# Nanobody mutations against an acyl carrier protein

The target is an acyl carrier protein from Hyphomicrobiales: MTESPDPERTIAKIIGEQLGHDPEKITTQTTLDSLGVNSLELVEIIMTIEEEYDIAIDIDTVSAADSIKTVGDLLELGKSMGIGTQ

The starting nanobody, numbered sequentially along its chain, is: EVQLQASGGGLVQAGGSLRLSCAASGRNFYIGLSAWFRQAPGKEREFVTAIRHEGPKTSYTDSVKGRFTISRDNAKNTVYLEMNSLKPEDTAVYYCATVGKEREEGHDPRHFRAYWGQGTQVTVSS

Modelled complex:
Amino acid sequence: MTESPDPERTIAKIIGEQLGHDPEKITTQTTLDSLGVNSLELVEIIMTIEEEYDIAIDIDTVSAADSIKTVGDLLELGKSMGIGTQ
Amino acid sequence: EVQLQASGGGLVQAGGSLRLSCAASGRNFYIGLSAWFRQAPGKEREFVTAIRHEGPKTSYTDSVKGRFTISRDNAKNTVYLEMNSLKPEDTAVYYCATVGKEREEGHDPRHFRAYWGQGTQVTVSS
């Protein structure tokens, strides 16, 4: 097992397990709306990512309208905060 | 099914304080996260703060850091929002919400679901 699992797959697993979706069907192009992720679900996902990677994500940036629309957007935000450098 | 009851709103002068409560009730549920959102007239609902029901993690929007404190009493399934140094800009309907999982959902595996309470009005006069 690798020490640094692929962040895309880890985020897809978090979303799938939290919200009842098949992680293997989640890609960076998958929209959060199509997964039923609204403002509260997004806060839950963000805090789970922060816990998983022991990082801080700027919740105000995430809460800004239209800045985070896809799983890929979420992944890029996480990478900017340190995901994938561990 | 989780039901949320928010209370503690009211009218207060700028610089004052209020404490909101959000009591969760229902059978056999696990709460992962509780949060407060607010909606001022003519504006979209916005995130204020969140707390895990297990462990120390909290999150706050920048505009309330240092003034608002979220806390919990897990024995009562209740979350509190202590609001200090209130400003007229804090005037809004405050909604509590939770992400939770029902433990007794028969044969279906359950994932987290969102539950929202009724709002409580906070009005801060200048």

All structures and outcomes here are computer predictions, not measurements.

## The CDR1 and CDR2 contacts

Problem: How does the starting design, our baseline, respond to L33F and A35S in CDR1?

Solution: The mutant ranks far lower, with no reliable pose. L33 lies against the target's V43, E44 and M47, while A35 only grazes L40. Phenylalanine may be too bulky here, but the mutations are not separated.

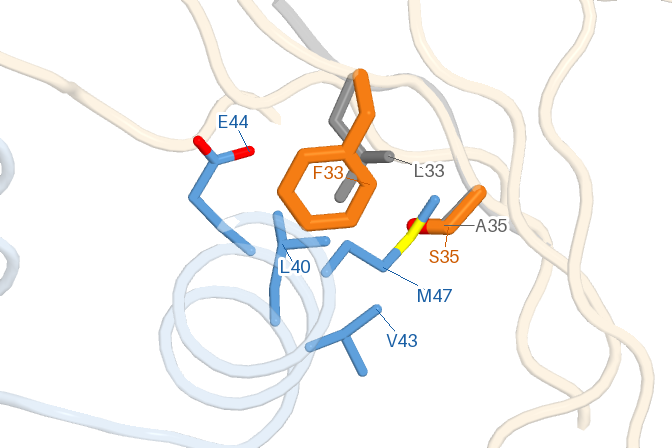
L33F and A35S by the target's L40, V43, E44 and M47, with old side chains gray, new ones orange and target residues blue. Each close-up shows one of several predicted models, with close polar atoms joined by dashes; some don't hold up in repeat predictions, and the text doesn't count them.

Problem: What do R52Y and K57Y do in CDR2?

Solution: They give a much poorer predicted binder that cannot be confidently placed. R52 forms salt bridges with the target's E44 and E51 and hydrogen-bonds to T48, K57 pairs with E50, and both touch M47. Tyrosines cannot supply the positive charge that complements these glutamates.

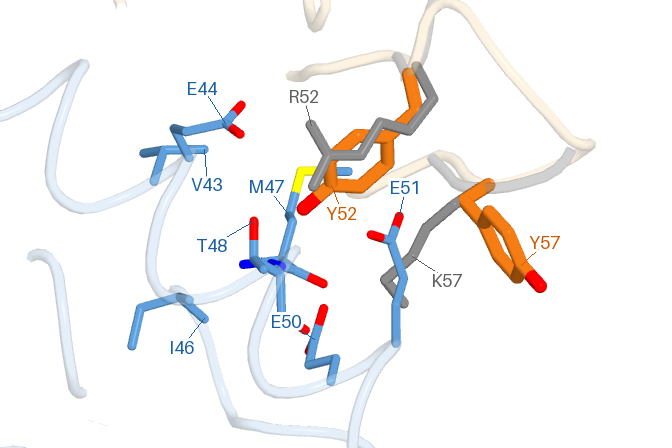
R52Y and K57Y near the target's E44, M47, T48, E50 and E51.

Problem: What about R52P alone?

Solution: It ranks far lower. The nanobody docks differently, with proline against the target's I59. Proline lacks arginine's charge and hydrogen-bond donors, and may also distort the loop.

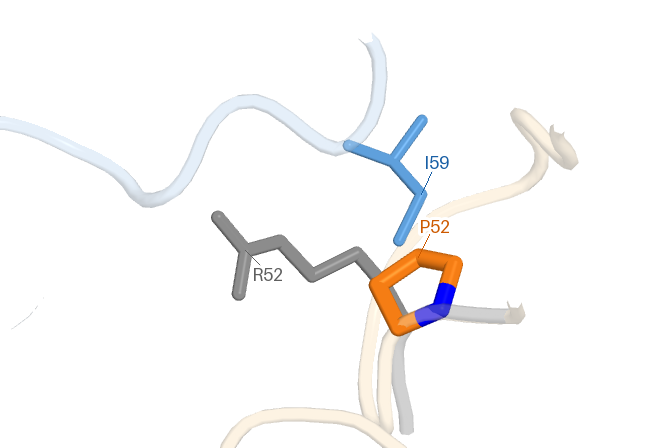
R52P beside the target's I59.

Problem: What happens with R52K and K57R?

Solution: The ranking is about level. K52 keeps the contacts with the target's M47, T48 and E51, and R57 still rests on M47, E50 and E51. The salt bridges to E44 and E50 disappear, so long, basic side chains seem to matter more than exact pairings.

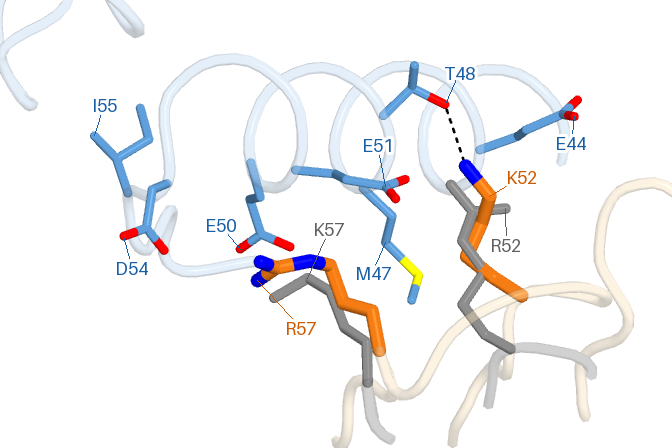
R52K and K57R among the target's E44, M47, T48, E50 and E51.

Problem: How does G32R in CDR1 fare?

Solution: It is a better predicted binder and becomes the baseline. Glycine makes no lasting contact, whereas arginine forms a salt bridge with the target's E44 and touches Q18, hydrogen-bonding to its backbone. These gains apparently outweigh the loss of L33's contact with the target's V43 and F112's with Q18.

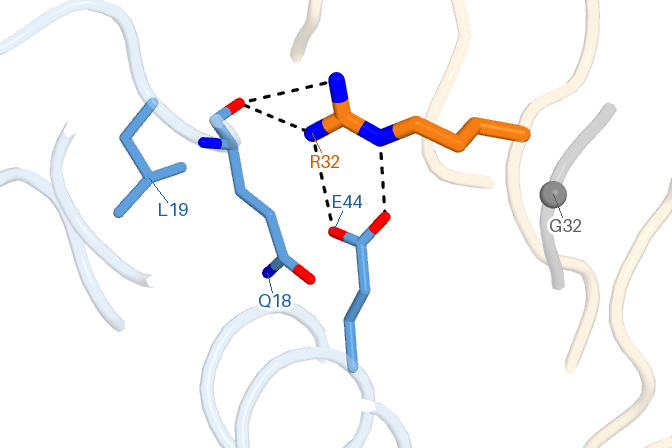
G32R with the target's Q18, L19 and E44.

Problem: What follows from K57M in CDR2 with R110T in CDR3?

Solution: The mutant ranks much lower. In a shifted pose, M57 gives up the target's M47, E50 and E51 and merely brushes I59. Position 110 trades the target's G20 for a faint contact with E51, and R32 loses its bond to Q18. Removing positive charge may be responsible, at either site.

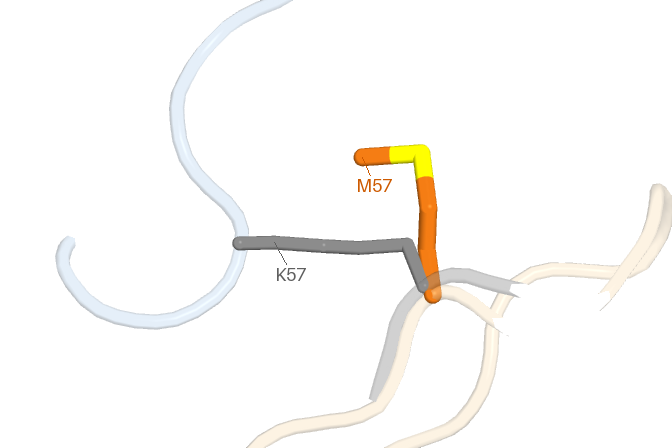
K57M, with no target residue near enough to draw.

Problem: And K57Y by itself?

Solution: This is a far poorer predicted binder. The pose changes, leaving tyrosine just grazing the target's I59. A large, uncharged ring seems ill suited to the patch around E50 and E51.

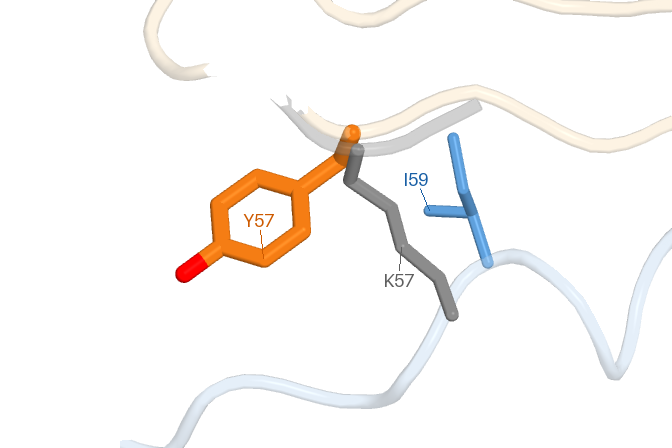
K57Y near the target's I59.

Problem: How do R52Q in CDR2 and A97G in CDR3 compare with the baseline?

Solution: Together they rank far lower. In a different pose, Q52 meets the target's I59 instead of T48 and E51, and G97 hardly reaches L40, which alanine covers. Lost charge and lost packing could both contribute.

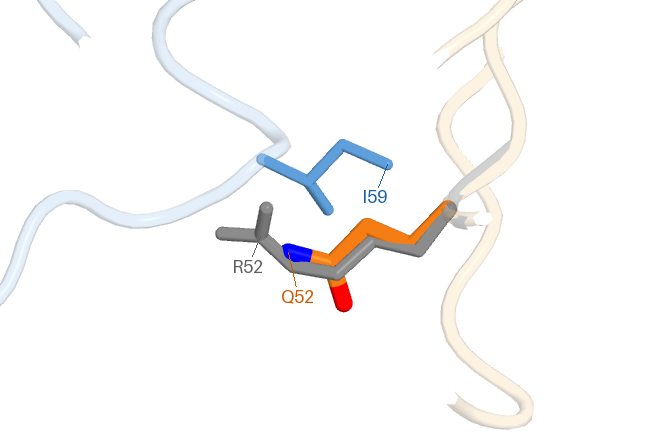
R52Q next to the target's I59.

Problem: Where do R52N and K57Y leave the design?

Solution: It ranks far lower, without a dependable pose. Neither replacement can preserve the salt bridges to the target's E50 and E51. K57Y is already costly alone, so this says little about asparagine.

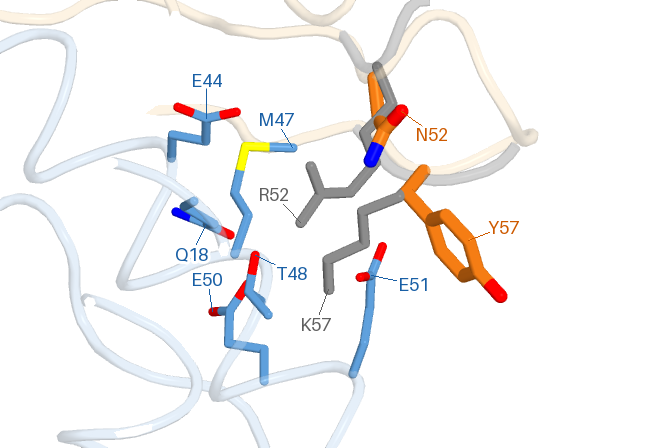
R52N and K57Y by the target's M47, T48, E50 and E51.

## CDR3 and the neighboring loops

Problem: What is the effect of L33I in CDR1 with R110K in CDR3?

Solution: The ranking hardly moves, and the baseline stays. Isoleucine, the same size as leucine, keeps the contacts with the target's E44 and M47. K110 lets go of the target's G20 and V99 of E44, suggesting that neither contact is essential.

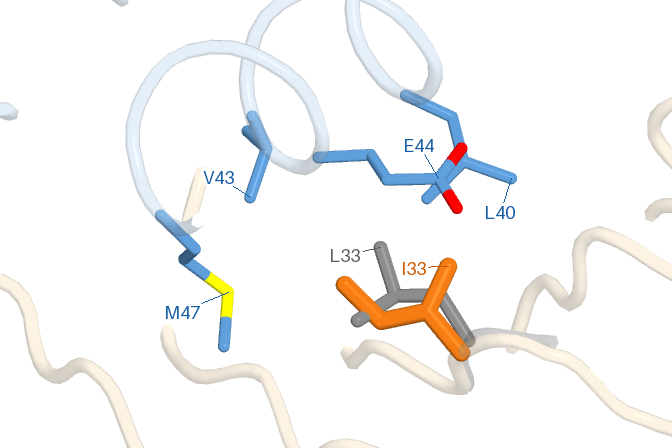
L33I by the target's L40, V43, E44 and M47.

Problem: What does T98Y do in CDR3?

Solution: It makes a much poorer predicted binder. Threonine only skims the target's L40, and tyrosine finds no stable contact in the changed pose. The contacts do not explain the drop; perhaps the ring disturbs the loop's base.

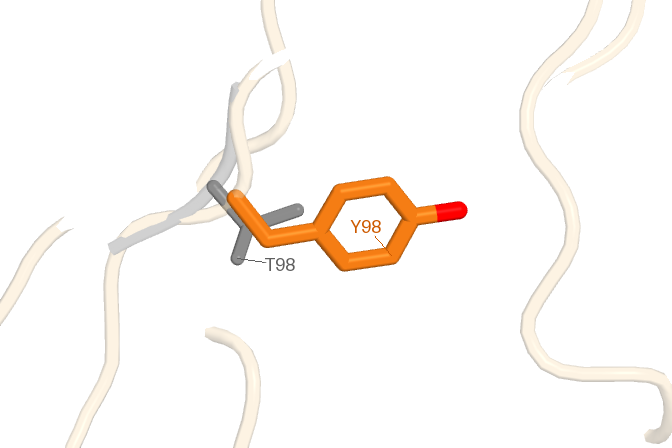
T98Y, with no target residue in drawing range.

Problem: How does A114S in CDR3 perform?

Solution: It ranks about the same and is not kept. Serine, like alanine, lightly touches the target's L40 and E41, and also brushes N38. F112 gains packing and a backbone hydrogen bond with the target's Q18, while R32 loses its bond there and R110 leaves G20, possibly an even trade.

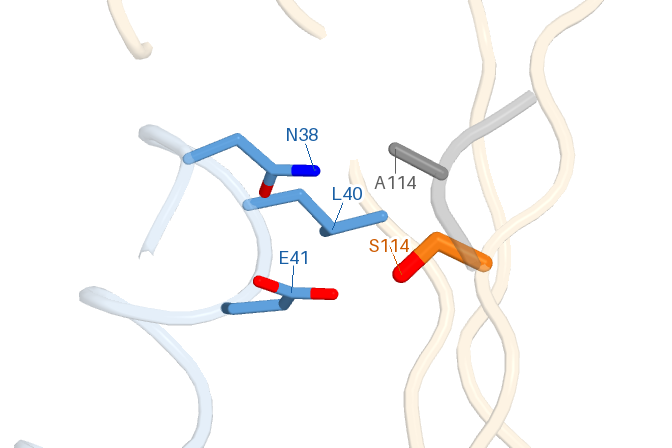
A114S near the target's N38, L40 and E41.

Problem: What comes of K57H in CDR2 with F112Y in CDR3?

Solution: The mutant ranks higher and becomes the baseline. Histidine keeps lysine's packing on the target's M47, E50 and E51, replacing the salt bridge with hydrogen bonds to both glutamates. Position 112 has no steady contact before or after. Histidine's compact, polar ring is a plausible cause, though neither mutation is tested alone.

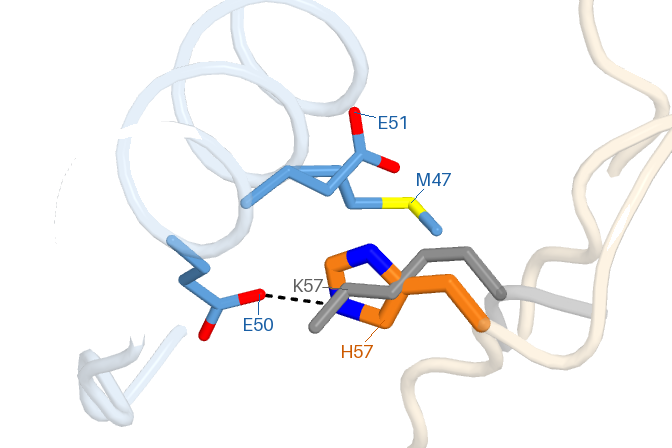
K57H against the target's M47, E50 and E51.

Problem: What about R52S in CDR2 with R110G in CDR3?

Solution: The result is a far poorer predicted binder with no trustworthy pose. Serine is short and neutral, unable to replace arginine's links to the target's E44, T48 and E51. Glycine also removes the side chain that touches G20, though that contact appears dispensable.

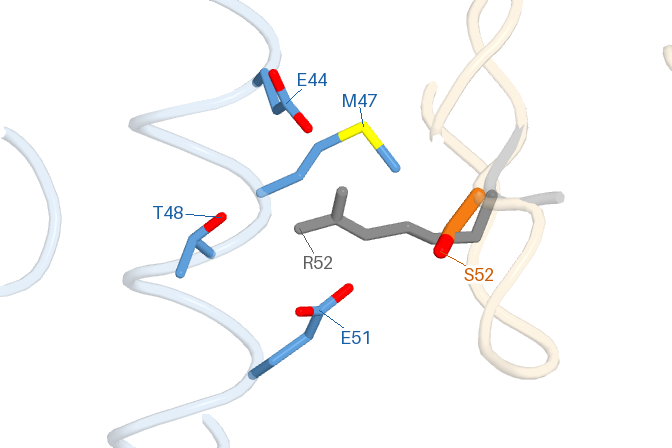
R52S by the target's E44, M47, T48 and E51.

Problem: How do R52Y in CDR2 and A97G in CDR3 fare together?

Solution: They rank far lower. The pose shifts, and Y52 leaves the target's E44, T48 and E51 for I59 and the backbone of I57. G97 scarcely meets the target's L40, R32 moves from Q18 and E44 to M47 and E50, and L33 from E44 to I59. The basic residue at 52 probably helps hold the nanobody in register.

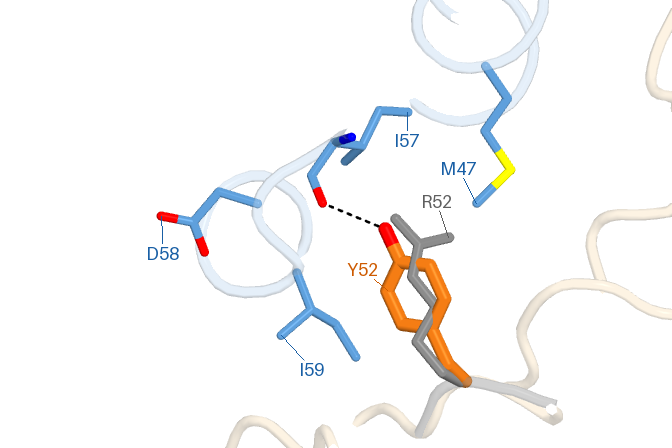
R52Y near the target's M47, I57, D58 and I59.

Problem: What do V99T and R110Y do in CDR3?

Solution: They yield a better predicted binder, the new baseline. Threonine keeps valine's contact with the target's L40, and its hydroxyl hydrogen-bonds to E44, where valine only packs. Y110 loses the target's G20 and finds no steady partner. Elsewhere, K101 bonds to the backbone of the target's E17, and Y112 touches and bonds to Q18 as R32's bond there goes. Either mutation may drive the gain.

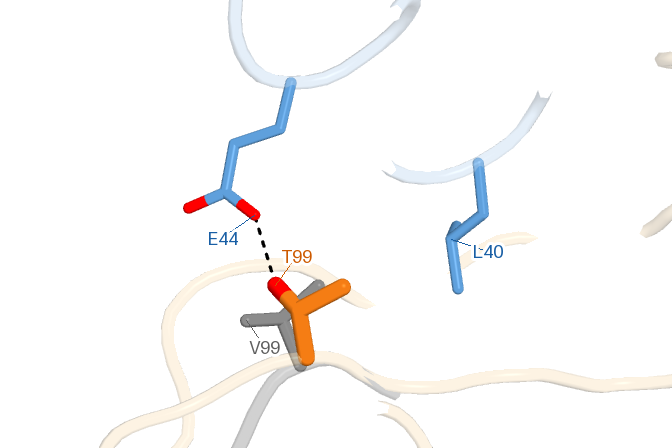
V99T beside the target's L40 and E44.

## CDR1 beside the target's L40

Problem: What does A35S do alone?

Solution: The ranking is essentially unchanged, so the baseline stands. Both side chains only graze the target's L40. This points to L33F as the likelier problem in the first mutant, although the baseline differs.

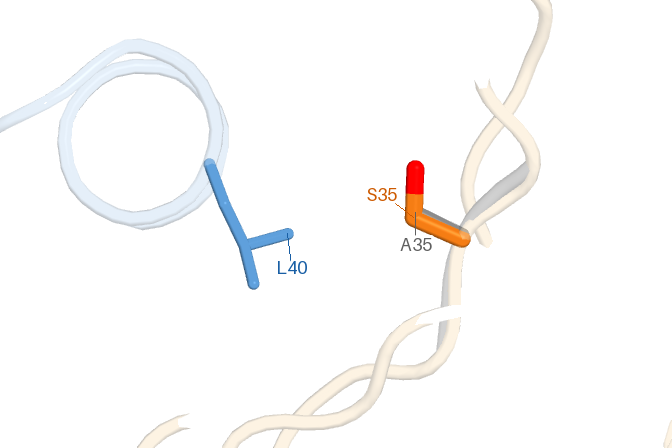
A35S next to the target's L40.

## The whole interface

The best design carries G32R, K57H, V99T, R110Y and F112Y. It ranks far higher than the start and has a confidently predicted interface.

Its sequence is: EVQLQASGGGLVQAGGSLRLSCAASGRNFYIRLSAWFRQAPGKEREFVTAIRHEGPHTSYTDSVKGRFTISRDNAKNTVYLEMNSLKPEDTAVYYCATTGKEREEGHDPYHYRAYWGQGTQVTVSS

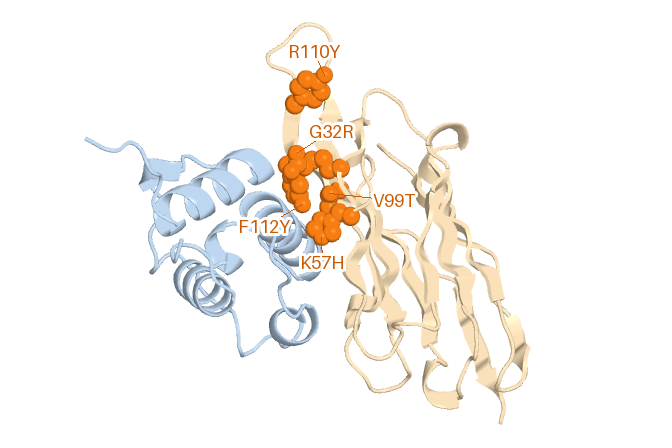
The final complex, with the target pale blue, the binder pale orange and the changed side chains as orange spheres.

The predictions favor basic or hydrogen-bonding side chains facing the target's helical glutamates. On the binder, that means arginine at 32 for E44, and arginine or lysine at 52 for T48 and E51. At 57, histidine features in the best design, with lysine and arginine also accommodated. Binder T99 and Y112 add hydrogen bonds around the target's E44 and Q18.

The target's nonpolar L40, V43, M47 and I59 are covered by the binder's F37, F47, A97 and W116, none varied alone, and by leucine or isoleucine at 33. Binder positions 35 and 114 tolerate serine, and 110 needs no steady contact.

The predictions disfavor tyrosine at 57 or 98, proline at 52 and probably phenylalanine at 33. Every mutant lacking a basic residue at 52 ranks far lower, so that charge is worth keeping.